# Fitting a minibinder to an aromatic loop on an acidic surface

A site that mixes exposed aromatic rings with acidic side chains poses a double problem. A binder must cover the rings with nonpolar surface while giving nearby polar groups either a partner or access to water. The target here, a putative beta-lactamase-inhibitor-like PepSY-like domain-containing protein from Flavobacteriales, presents such a site.

Target sequence: MKTVTFLVAVLLGTASLFAQDMAESQVPSVVLNTFKKDFPKASDVEWERHGEQYNVEFEIGWFNDYEAWFDQSGKMIKYSEEISESDIPQAIKETIKTQFVDYSIDDAKKFTENKTESFWVEIEKGNDERHLHFSADGQLIQNK

Starting minibinder, 63 residues: QPKRPDFSMAELESAHELMDQIVEAMEEKGISEEQQEAVIYGVKTNPGMNLDEMRALLRLVRQ

The predicted pose of the binder on its target:
């Protein structure tokens, strides 16, 4: 009984550790091949399963964090790049300034899907944090 | 959440090259891996970091 209890506890603990290492080994080869073709200089690669999609977080160089989403057939659905505030389109900054008074920008990402760019922006005011998505022309996009 | 340097896309290539040079210089000076990681972290989490400050850091490491 002691040995069985120990093995169960070890399996539950190692499932978390094995899931990170096995997450790459569990990624379909068609997804891995597409990823390596599209992002050959990627490093610090971490995979997750998001329902029927595969999410990958990675870096290129020292200052750029990326995410990408693949379907089960290995098609890249979209990817994102963390960007500086200076790279946020001015129309978006103006919308935030006028519609979210006294909020500050905390983080931003540029999304690319089907050659269309859009922008996720995290804003905050005290304890109030909002995650907003915009088209490049400054229009707020819901549910994207 | 820690702030990051505000490099535009136009500045990123230079910033990456400077960081590579800083790391290479630290290795040549025999700076420990622990100390190198602290320097790298300090650069990556400093929102006031710019290219001129990175060049100054590289000069300091090379002394």
């Amino acid at each position: 009984m002691k040995t069985v209890t120990f093995l169960v506890a070890v399996l539950l603990g190692t499932a978390s550790l094995f899931a990170q290492d096995m997450a790459e080994s569990q990624v379909p080869s068609v997804v891995l091949n597409t990823f390596k073709k599209d992002f050959p200089k990627a490093s610090d690669v971490e995979w997750e399963r998001h329902g029927e999609q595969y999410n990958v977080e990675f870096e290129i160089g020292w200052f750029n964090d990326y995410e990408a989403w693949f379907d089960q057939s290995g098609k890249m659905i979209k990817y994102s790049e963390e960007i500086s505030e200076s790279d946020i389109p001015q129309a978006i900054k103006e919308t935030i300034k006028t519609q979210f008074v006294d909020y500050s920008i905390d983080d931003a990402k540029k999304f690319t899907e089907n050659k269309t760019e859009s922008f996720w922006v995290e804003i905050e005011k005290g304890n109030d944090e909002r995650h907003l998505h915009f088209s490049a022309d400054g229009q707020l996009i819901q549910n994207k | 959440q820690p702030k990051r340097p505000d490099f535009s896309m136009a500045e990123l290539e230079s910033a990456h090259e400077l960081m590579d040079q800083i790391v290479e210089a630290m290795e040549e000076k025999g700076i420990s891996e622990e100390q190198q990681e602290a320097v790298i972290y300090g650069v990556k989490t400093n929102p006031g970091m710019n290219l001129d400050e990175m060049r100054a850091l590289l000069r300091l490491v090379r002394q």

The rings belong to target Trp62 and Phe63, in a loop flanked by Glu59 and Asp65. All three helices of the starting binder touch this loop, while its N-terminal loop and the beginning of helix 1 reach target Asp65, Glu82, Ser84, Asp87 and Asp106.

All structures and outcomes here are computed predictions, not measurements. Each candidate is made from the best design so far, called the reference, and compared with it.

## 1. Ala15→Trp

Ala15→Trp moves predicted binding downward. In the reference, Ala15 lies in helix 1 against target Phe63. With tryptophan there, the binder cannot be placed reliably on the target. A likely reading is that a space suited to a methyl group cannot take an indole ring. Alanine stays.

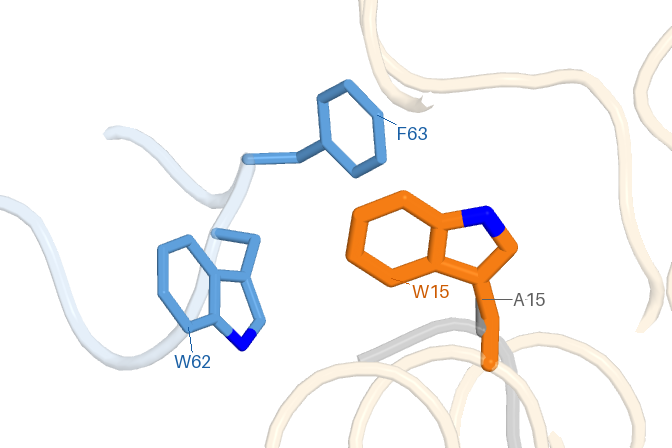
Ala15→Trp near target Trp62 and Phe63, with the old side chain in gray, the new one in orange and target residues in blue. Only one of the repeated predictions is pictured each time, with dashes for its possible hydrogen bonds; some don't hold up in repeat predictions, and the text doesn't count them.

## 2. Ile40→Met

With Ile40→Met, modelled target engagement is reduced relative to the reference. Ile40, in helix 2, rests against target Trp62, whereas the candidate has no dependable binding orientation. Both side chains are hydrophobic, so the result suggests that shape matters: a flexible, unbranched chain may support the ring less well. Isoleucine is retained.

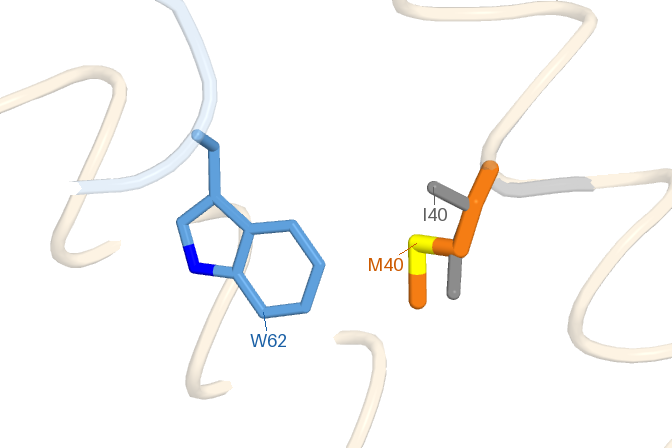
Ile40→Met beside target Trp62, with the candidate laid onto the reference pose.

## 3. Ala15→Tyr

Ala15→Tyr, within helix 1, is predicted to disfavor binding. The small side chain touching target Phe63 again gives way to a ring, and again the arrangement of the complex becomes uncertain. Crowding would account for both the tyrosine and the tryptophan results. The reference is unchanged.

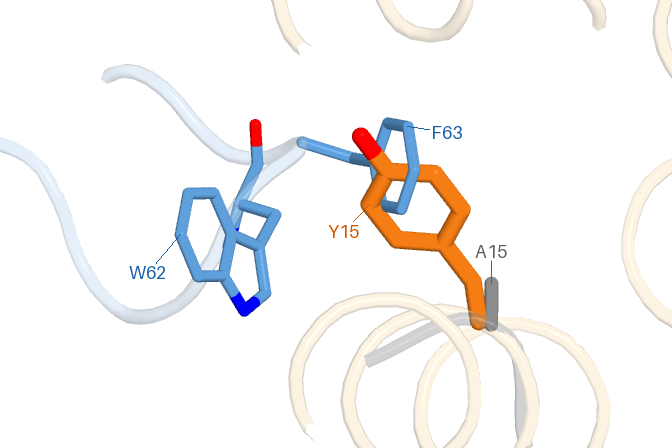
Ala15→Tyr near target Trp62 and Phe63, with the candidate superimposed on the reference pose.

## 4. Arg4→Asn and Ile40→Glu

For Arg4→Asn with Ile40→Glu, the direction of predicted binding is downward. Arg4, in the binder's N-terminal loop, forms salt bridges with target Asp65 and Glu82 in the reference, and Ile40 contacts target Trp62. The candidate yields no trustworthy pose to compare.

Removing a positive charge near acids and placing a carboxylate at a nonpolar contact could each be costly, but their effects cannot be separated. Neither substitution is kept.

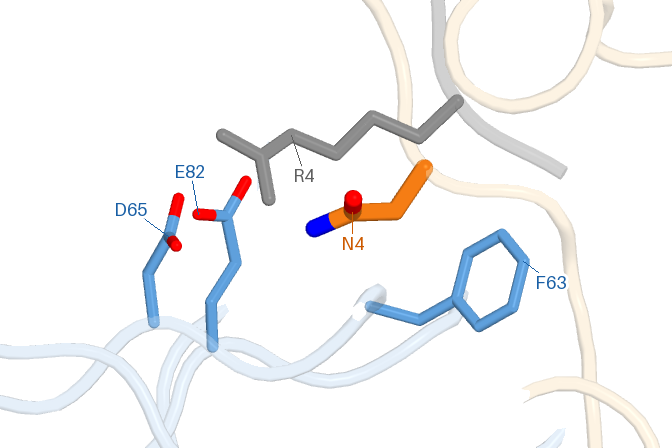
Arg4→Asn near target Phe63, Asp65 and Glu82, with the candidate laid onto the reference pose.

## 5. His16→Asn

With His16→Asn, computed target engagement is greatly improved. His16, in helix 1, lies against target Gly61, Trp62 and Phe63. Asn16 keeps the Gly61 contact and forms hydrogen bonds to the backbone of Trp62 and Phe63, as well as to target Asn64.

Loops often leave backbone groups available for hydrogen bonding, and asparagine's compact amide can both donate and accept. Its geometry appears to match this loop better than the histidine ring does. This candidate becomes the reference.

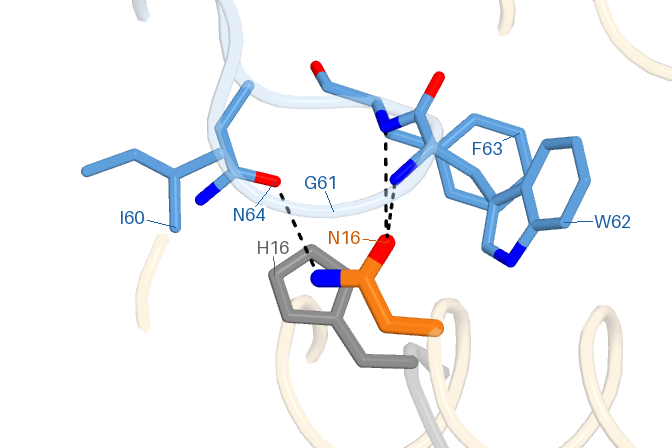
His16→Asn alongside target Ile60, Gly61, Trp62, Phe63 and Asn64.

## 6. Phe7→His and Ile40→Val

Together, Phe7→His and Ile40→Val are predicted to strongly disfavor binding. Binder position 7, in the N-terminal loop, still touches target Phe63, and position 40 still touches target Trp62. Elsewhere, binder Asp6 loses its packing against target Ser84.

A contact can persist while its quality declines. Histidine is more polar than phenylalanine and valine is shorter than isoleucine, so either might cover its ring less effectively. Both substitutions are discarded.

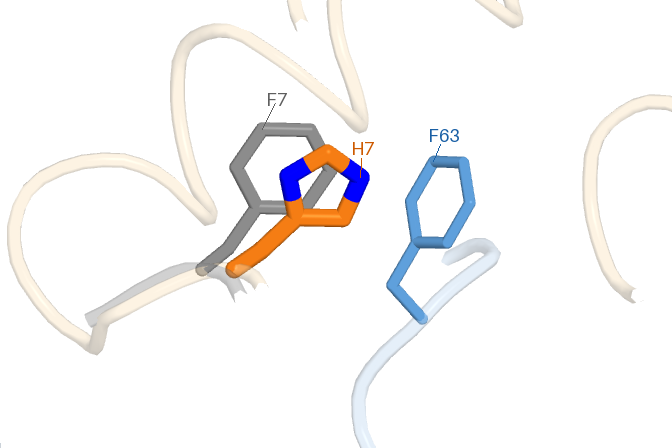
Phe7→His beside target Phe63.

## 7. Leu12→Phe

Leu12→Phe shifts predicted binding downward. In the current reference, Leu12 of helix 1 meets target Phe63 and Asn64, and phenylalanine meets the same residues. The larger ring gains no new partner, but the contacts do not explain the decline. Leucine remains in the reference.

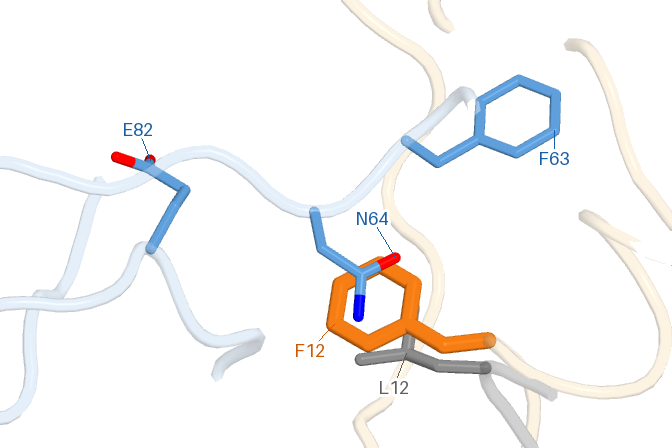
Leu12→Phe near target Phe63, Asn64 and Glu82.

## 8. Met9→Leu and Lys44→Arg

With Met9→Leu and Lys44→Arg, modelled engagement is improved relative to the reference. At the start of helix 1, Leu9 preserves methionine's packing and backbone hydrogen bond with target Asp87 and adds contact with target Ile83. In helix 2, Lys44 only grazes target Glu59, Trp62 and Phe63, whereas Arg44 forms a salt bridge with Glu59 and a hydrogen bond to the Trp62 backbone.

Leucine's branched tip plausibly fits against Ile83, and arginine's broad guanidinium can serve an acid and a backbone carbonyl at once. Either change may supply the gain, and both are carried forward.

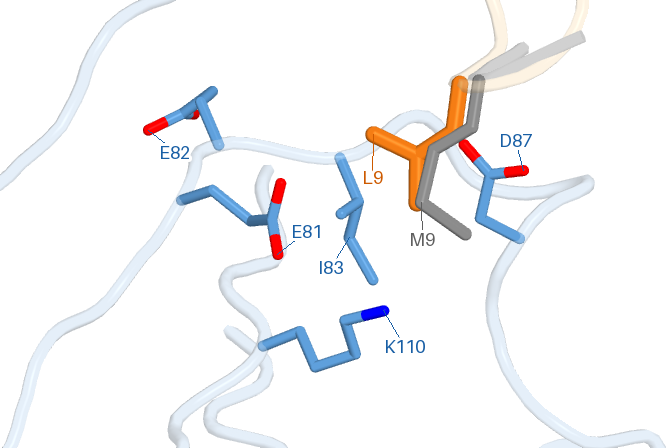
Met9→Leu among target Glu81, Glu82, Ile83, Asp87 and Lys110.

## 9. Asp6→Ser

Asp6→Ser, within the binder's N-terminal loop, is expected to disfavor binding. Asp6 rests against target Ser84, which the shorter serine hardly reaches. That loss of contact may explain the result, and it cautions against removing every negative charge simply because the target is acidic. Aspartate stays.

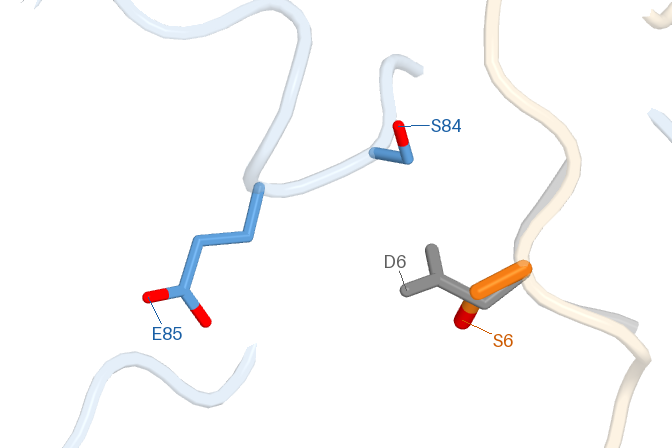
Asp6→Ser beside target Ser84 and Glu85.

## 10. Leu9→Ile and Arg44→Glu

Leu9→Ile with Arg44→Glu sends predicted binding downward. Ile9 retains leucine's contacts with target Ile83 and Asp87, including the backbone hydrogen bond. Glu44 loses the salt bridge to target Glu59 and the hydrogen bond to the backbone of target Trp62, a residue it now only brushes.

Charge reversal near Glu59 is the more evident suspect, although this pairing cannot show that isoleucine is harmless. The reference keeps Leu9 and Arg44.

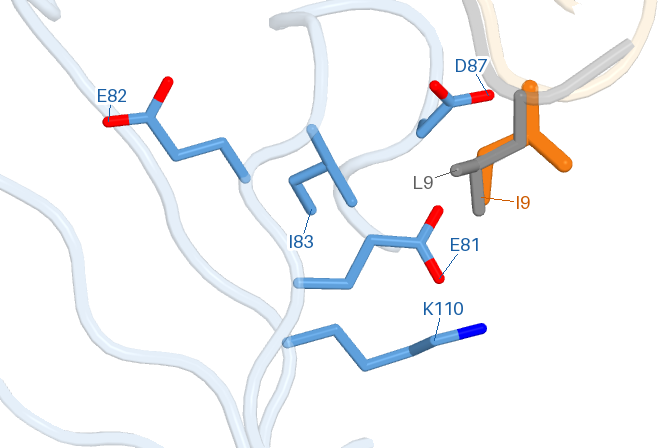
Leu9→Ile among target Glu81, Glu82, Ile83, Asp87 and Lys110.

## 11. Leu9→Val

The computed effect of Leu9→Val is reduced target engagement. Valine maintains the interactions with target Asp87 but loses target Ile83. Farther away, binder Leu12 loses its packing against target Phe63, and binder Asn16 loses its hydrogen bonds to the Phe63 backbone and target Asn64.

Binder Asp6 gains a hydrogen bond to the backbone of target Glu85, evidently without making up the difference. The shorter side chain may let helix 1 settle differently. Leu9 is retained.

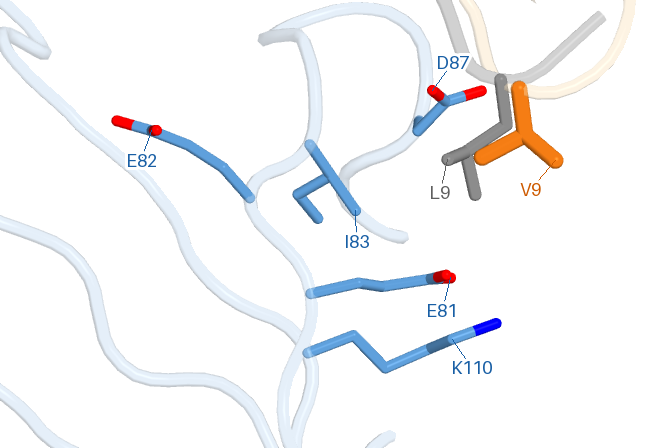
Leu9→Val near target Glu81, Glu82, Ile83, Asp87 and Lys110.

## 12. Asn16→Val and Met19→Val

Asn16→Val and Met19→Val, both within helix 1, are predicted to strongly disfavor binding as a pair. In the reference, Asn16 hydrogen-bonds to the target loop and Met19 spans target Trp62 and Phe63. No reliable complex emerges for the candidate.

Valine has neither asparagine's amide nor methionine's reach, and its β-branching suits helices poorly. Any of these factors could contribute, and neither substitution goes forward.

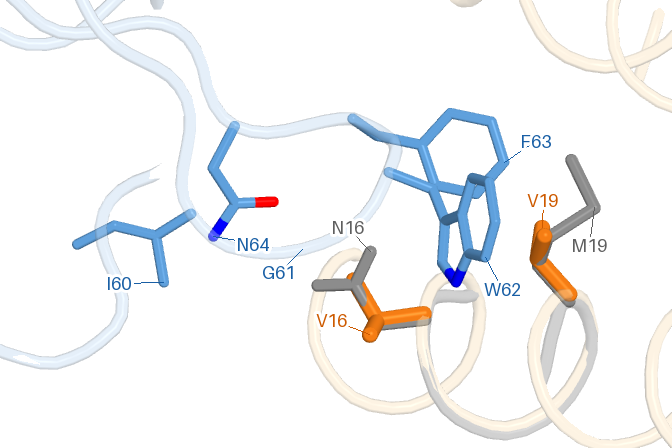
Asn16→Val and Met19→Val near target Ile60 through Asn64, with the candidate laid onto the reference pose.

## 13. Pro5→Met

For Pro5→Met, the direction of predicted binding is downward. Pro5, in the N-terminal loop, contacts target Phe63, while Met5 lies against target Glu82, Ile83 and Ser84 instead. Binder Asp6 loses its packing with Ser84, binder Leu12 its packing with Phe63, and binder Asn16 its hydrogen bond to the Phe63 backbone.

Proline restricts backbone motion and may hold the loop in a shape that supports these other contacts. It remains in place.

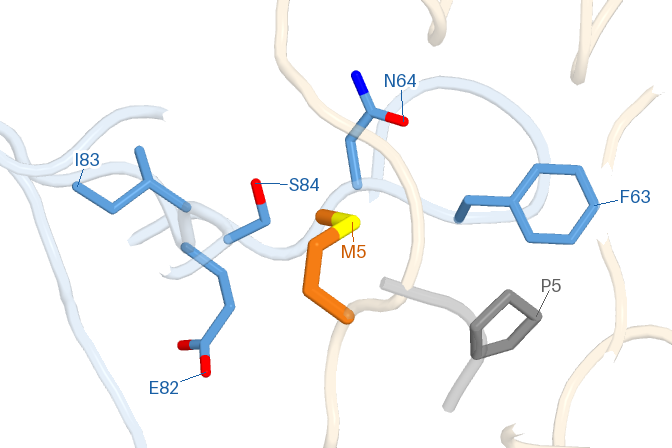
Pro5→Met near target Phe63, Asn64, Glu82, Ile83 and Ser84, with the reference binder laid onto the candidate's pose.

## 14. Ala15→Tyr and Met19→Phe

With Ala15→Tyr and Met19→Phe, modelled engagement is greatly reduced. Ala15 and Met19 both touch target Phe63 in the reference, and Met19 also touches target Trp62. The candidate's position on the target is uncertain.

Extra rings may overfill this face of helix 1. Tyr15 is already unfavorable alone in an earlier reference, so the loss cannot be assigned simply to Phe19. Both are dropped.

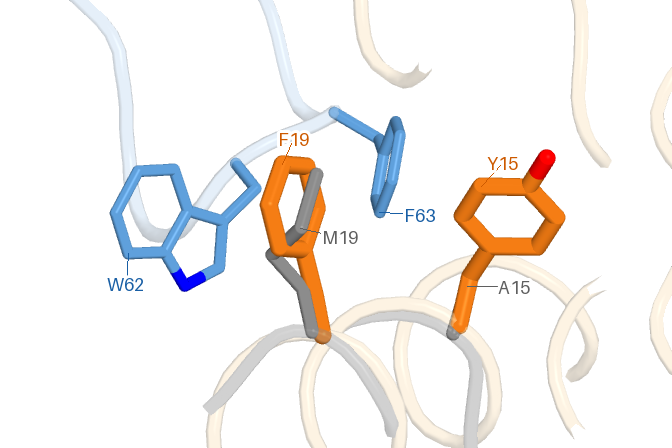
Ala15→Tyr and Met19→Phe near target Trp62 and Phe63, with the candidate superimposed on the reference pose.

## 15. Leu9→Phe and Val43→Met

The combination of Leu9→Phe and Val43→Met is expected to disfavor binding. Phe9 keeps the backbone hydrogen bond to target Asp87 but loses leucine's packing with that residue and target Ile83. In helix 2, Val43 sits against target Phe63, whereas Met43 makes only glancing contact.

Both side chains grow yet pack less, suggesting a poorer match in shape at one or both sites. The reference stands.

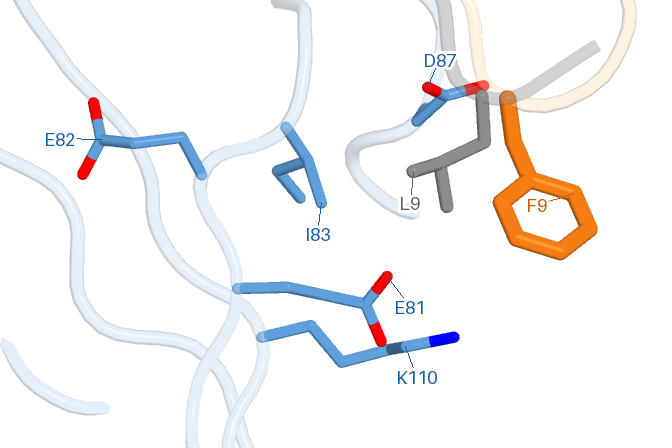
Leu9→Phe among target Glu81, Glu82, Ile83, Asp87 and Lys110.

## 16. Leu12→Arg

Leu12→Arg moves predicted binding upward. Arg12 preserves leucine's packing against target Phe63 and Asn64 and adds a hydrogen bond to the backbone of target Glu82. Elsewhere, binder Arg44 gains packing with target Trp62, while binder Asp6 loses packing with target Ser84.

Arginine's hydrocarbon stem seems to do leucine's job while its tip offers a donor that both leucine and phenylalanine lack. Its charge may also suit the acidic surroundings. This candidate becomes the reference.

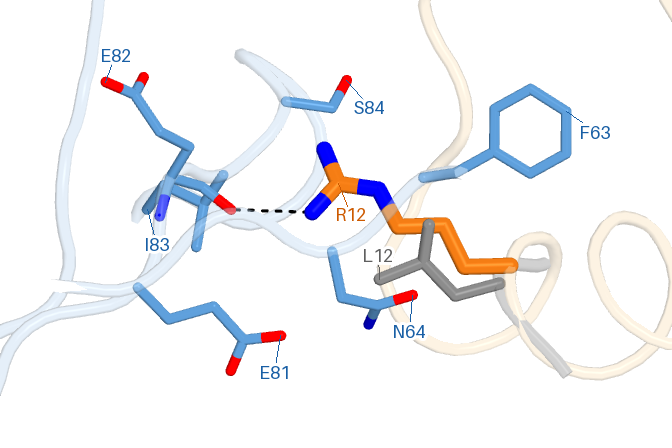
Leu12→Arg near target Phe63, Asn64 and Glu81 through Ser84.

## 17. Lys3→Asp

With Lys3→Asp, computed engagement is comparable to the reference. Lys3, in the N-terminal loop, forms a salt bridge with target Asp106 in the starting design but scarcely reaches it in the current reference. Asp3 has no persistent target contact, so there appears to be little to lose. Lysine is retained.

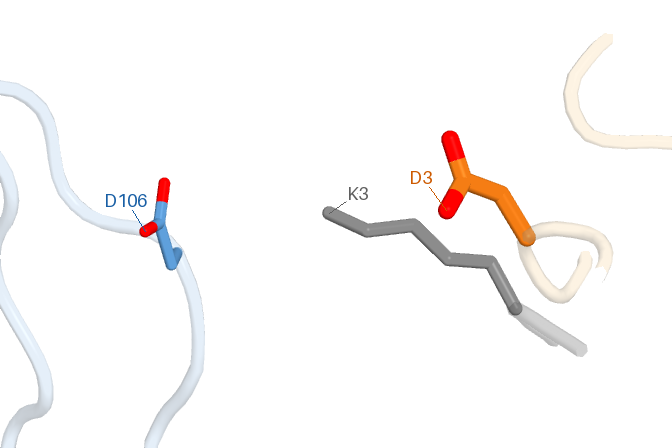
Lys3→Asp near target Asp106.

## The resulting design

The best design overall is candidate 16, which carries Met9→Leu, Leu12→Arg, His16→Asn and Lys44→Arg. Its predicted binding is far better than that of the starting design, and its interface is modelled with confidence.

Final sequence: QPKRPDFSLAERESANELMDQIVEAMEEKGISEEQQEAVIYGVRTNPGMNLDEMRALLRLVRQ

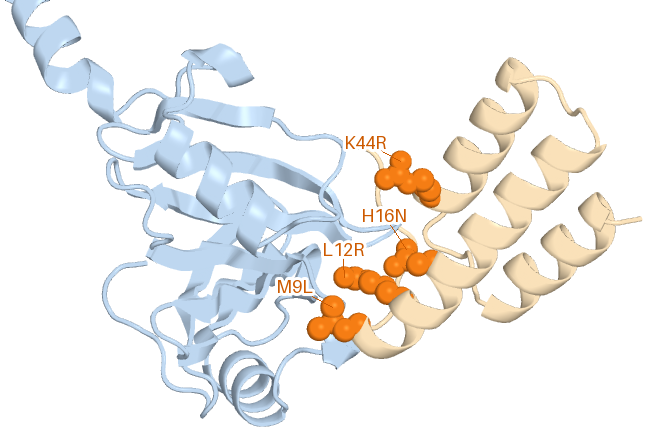
The final complex, with the target in pale blue, the binder in pale orange and side chains that differ from the start as orange spheres.

## What this target wants from a binder

The predictions favor a closely fitted nonpolar surface around the target's aromatic loop. Binder Pro5, Phe7, Ala15, Val43 and Met54 surround target Phe63, binder Val23 and Ile40 meet target Trp62, and binder Met19 spans both. At position 9, they favor leucine, which reaches target Glu81, Ile83 and Asp87 in the final model.

Around that surface, they favor polar side chains with specific partners. The clearest case is the small amide of binder Asn16, bonded to the target loop's backbone and Asn64. Arginines at binder positions 12 and 44 combine packing with hydrogen bonds to the target backbone, and Arg44 also pairs with target Glu59. The final model further links binder Arg4 to target Asp65 by a salt bridge, and binder Asp6 and Asp20 to target Ser84 and Trp62, respectively, by hydrogen bonds.

The predictions argue against large rings at binder position 15, phenylalanine at 12, methionine at 5 or 40, serine at 6 and valine at 9. Glutamate at 40 or 44 and replacements for Arg4, Phe7, Met19 or Val43 also look risky, though that evidence comes only from paired substitutions. Overall, they favor preserving the fit around the rings while adding hydrogen bonds and well-placed positive charge at its edges.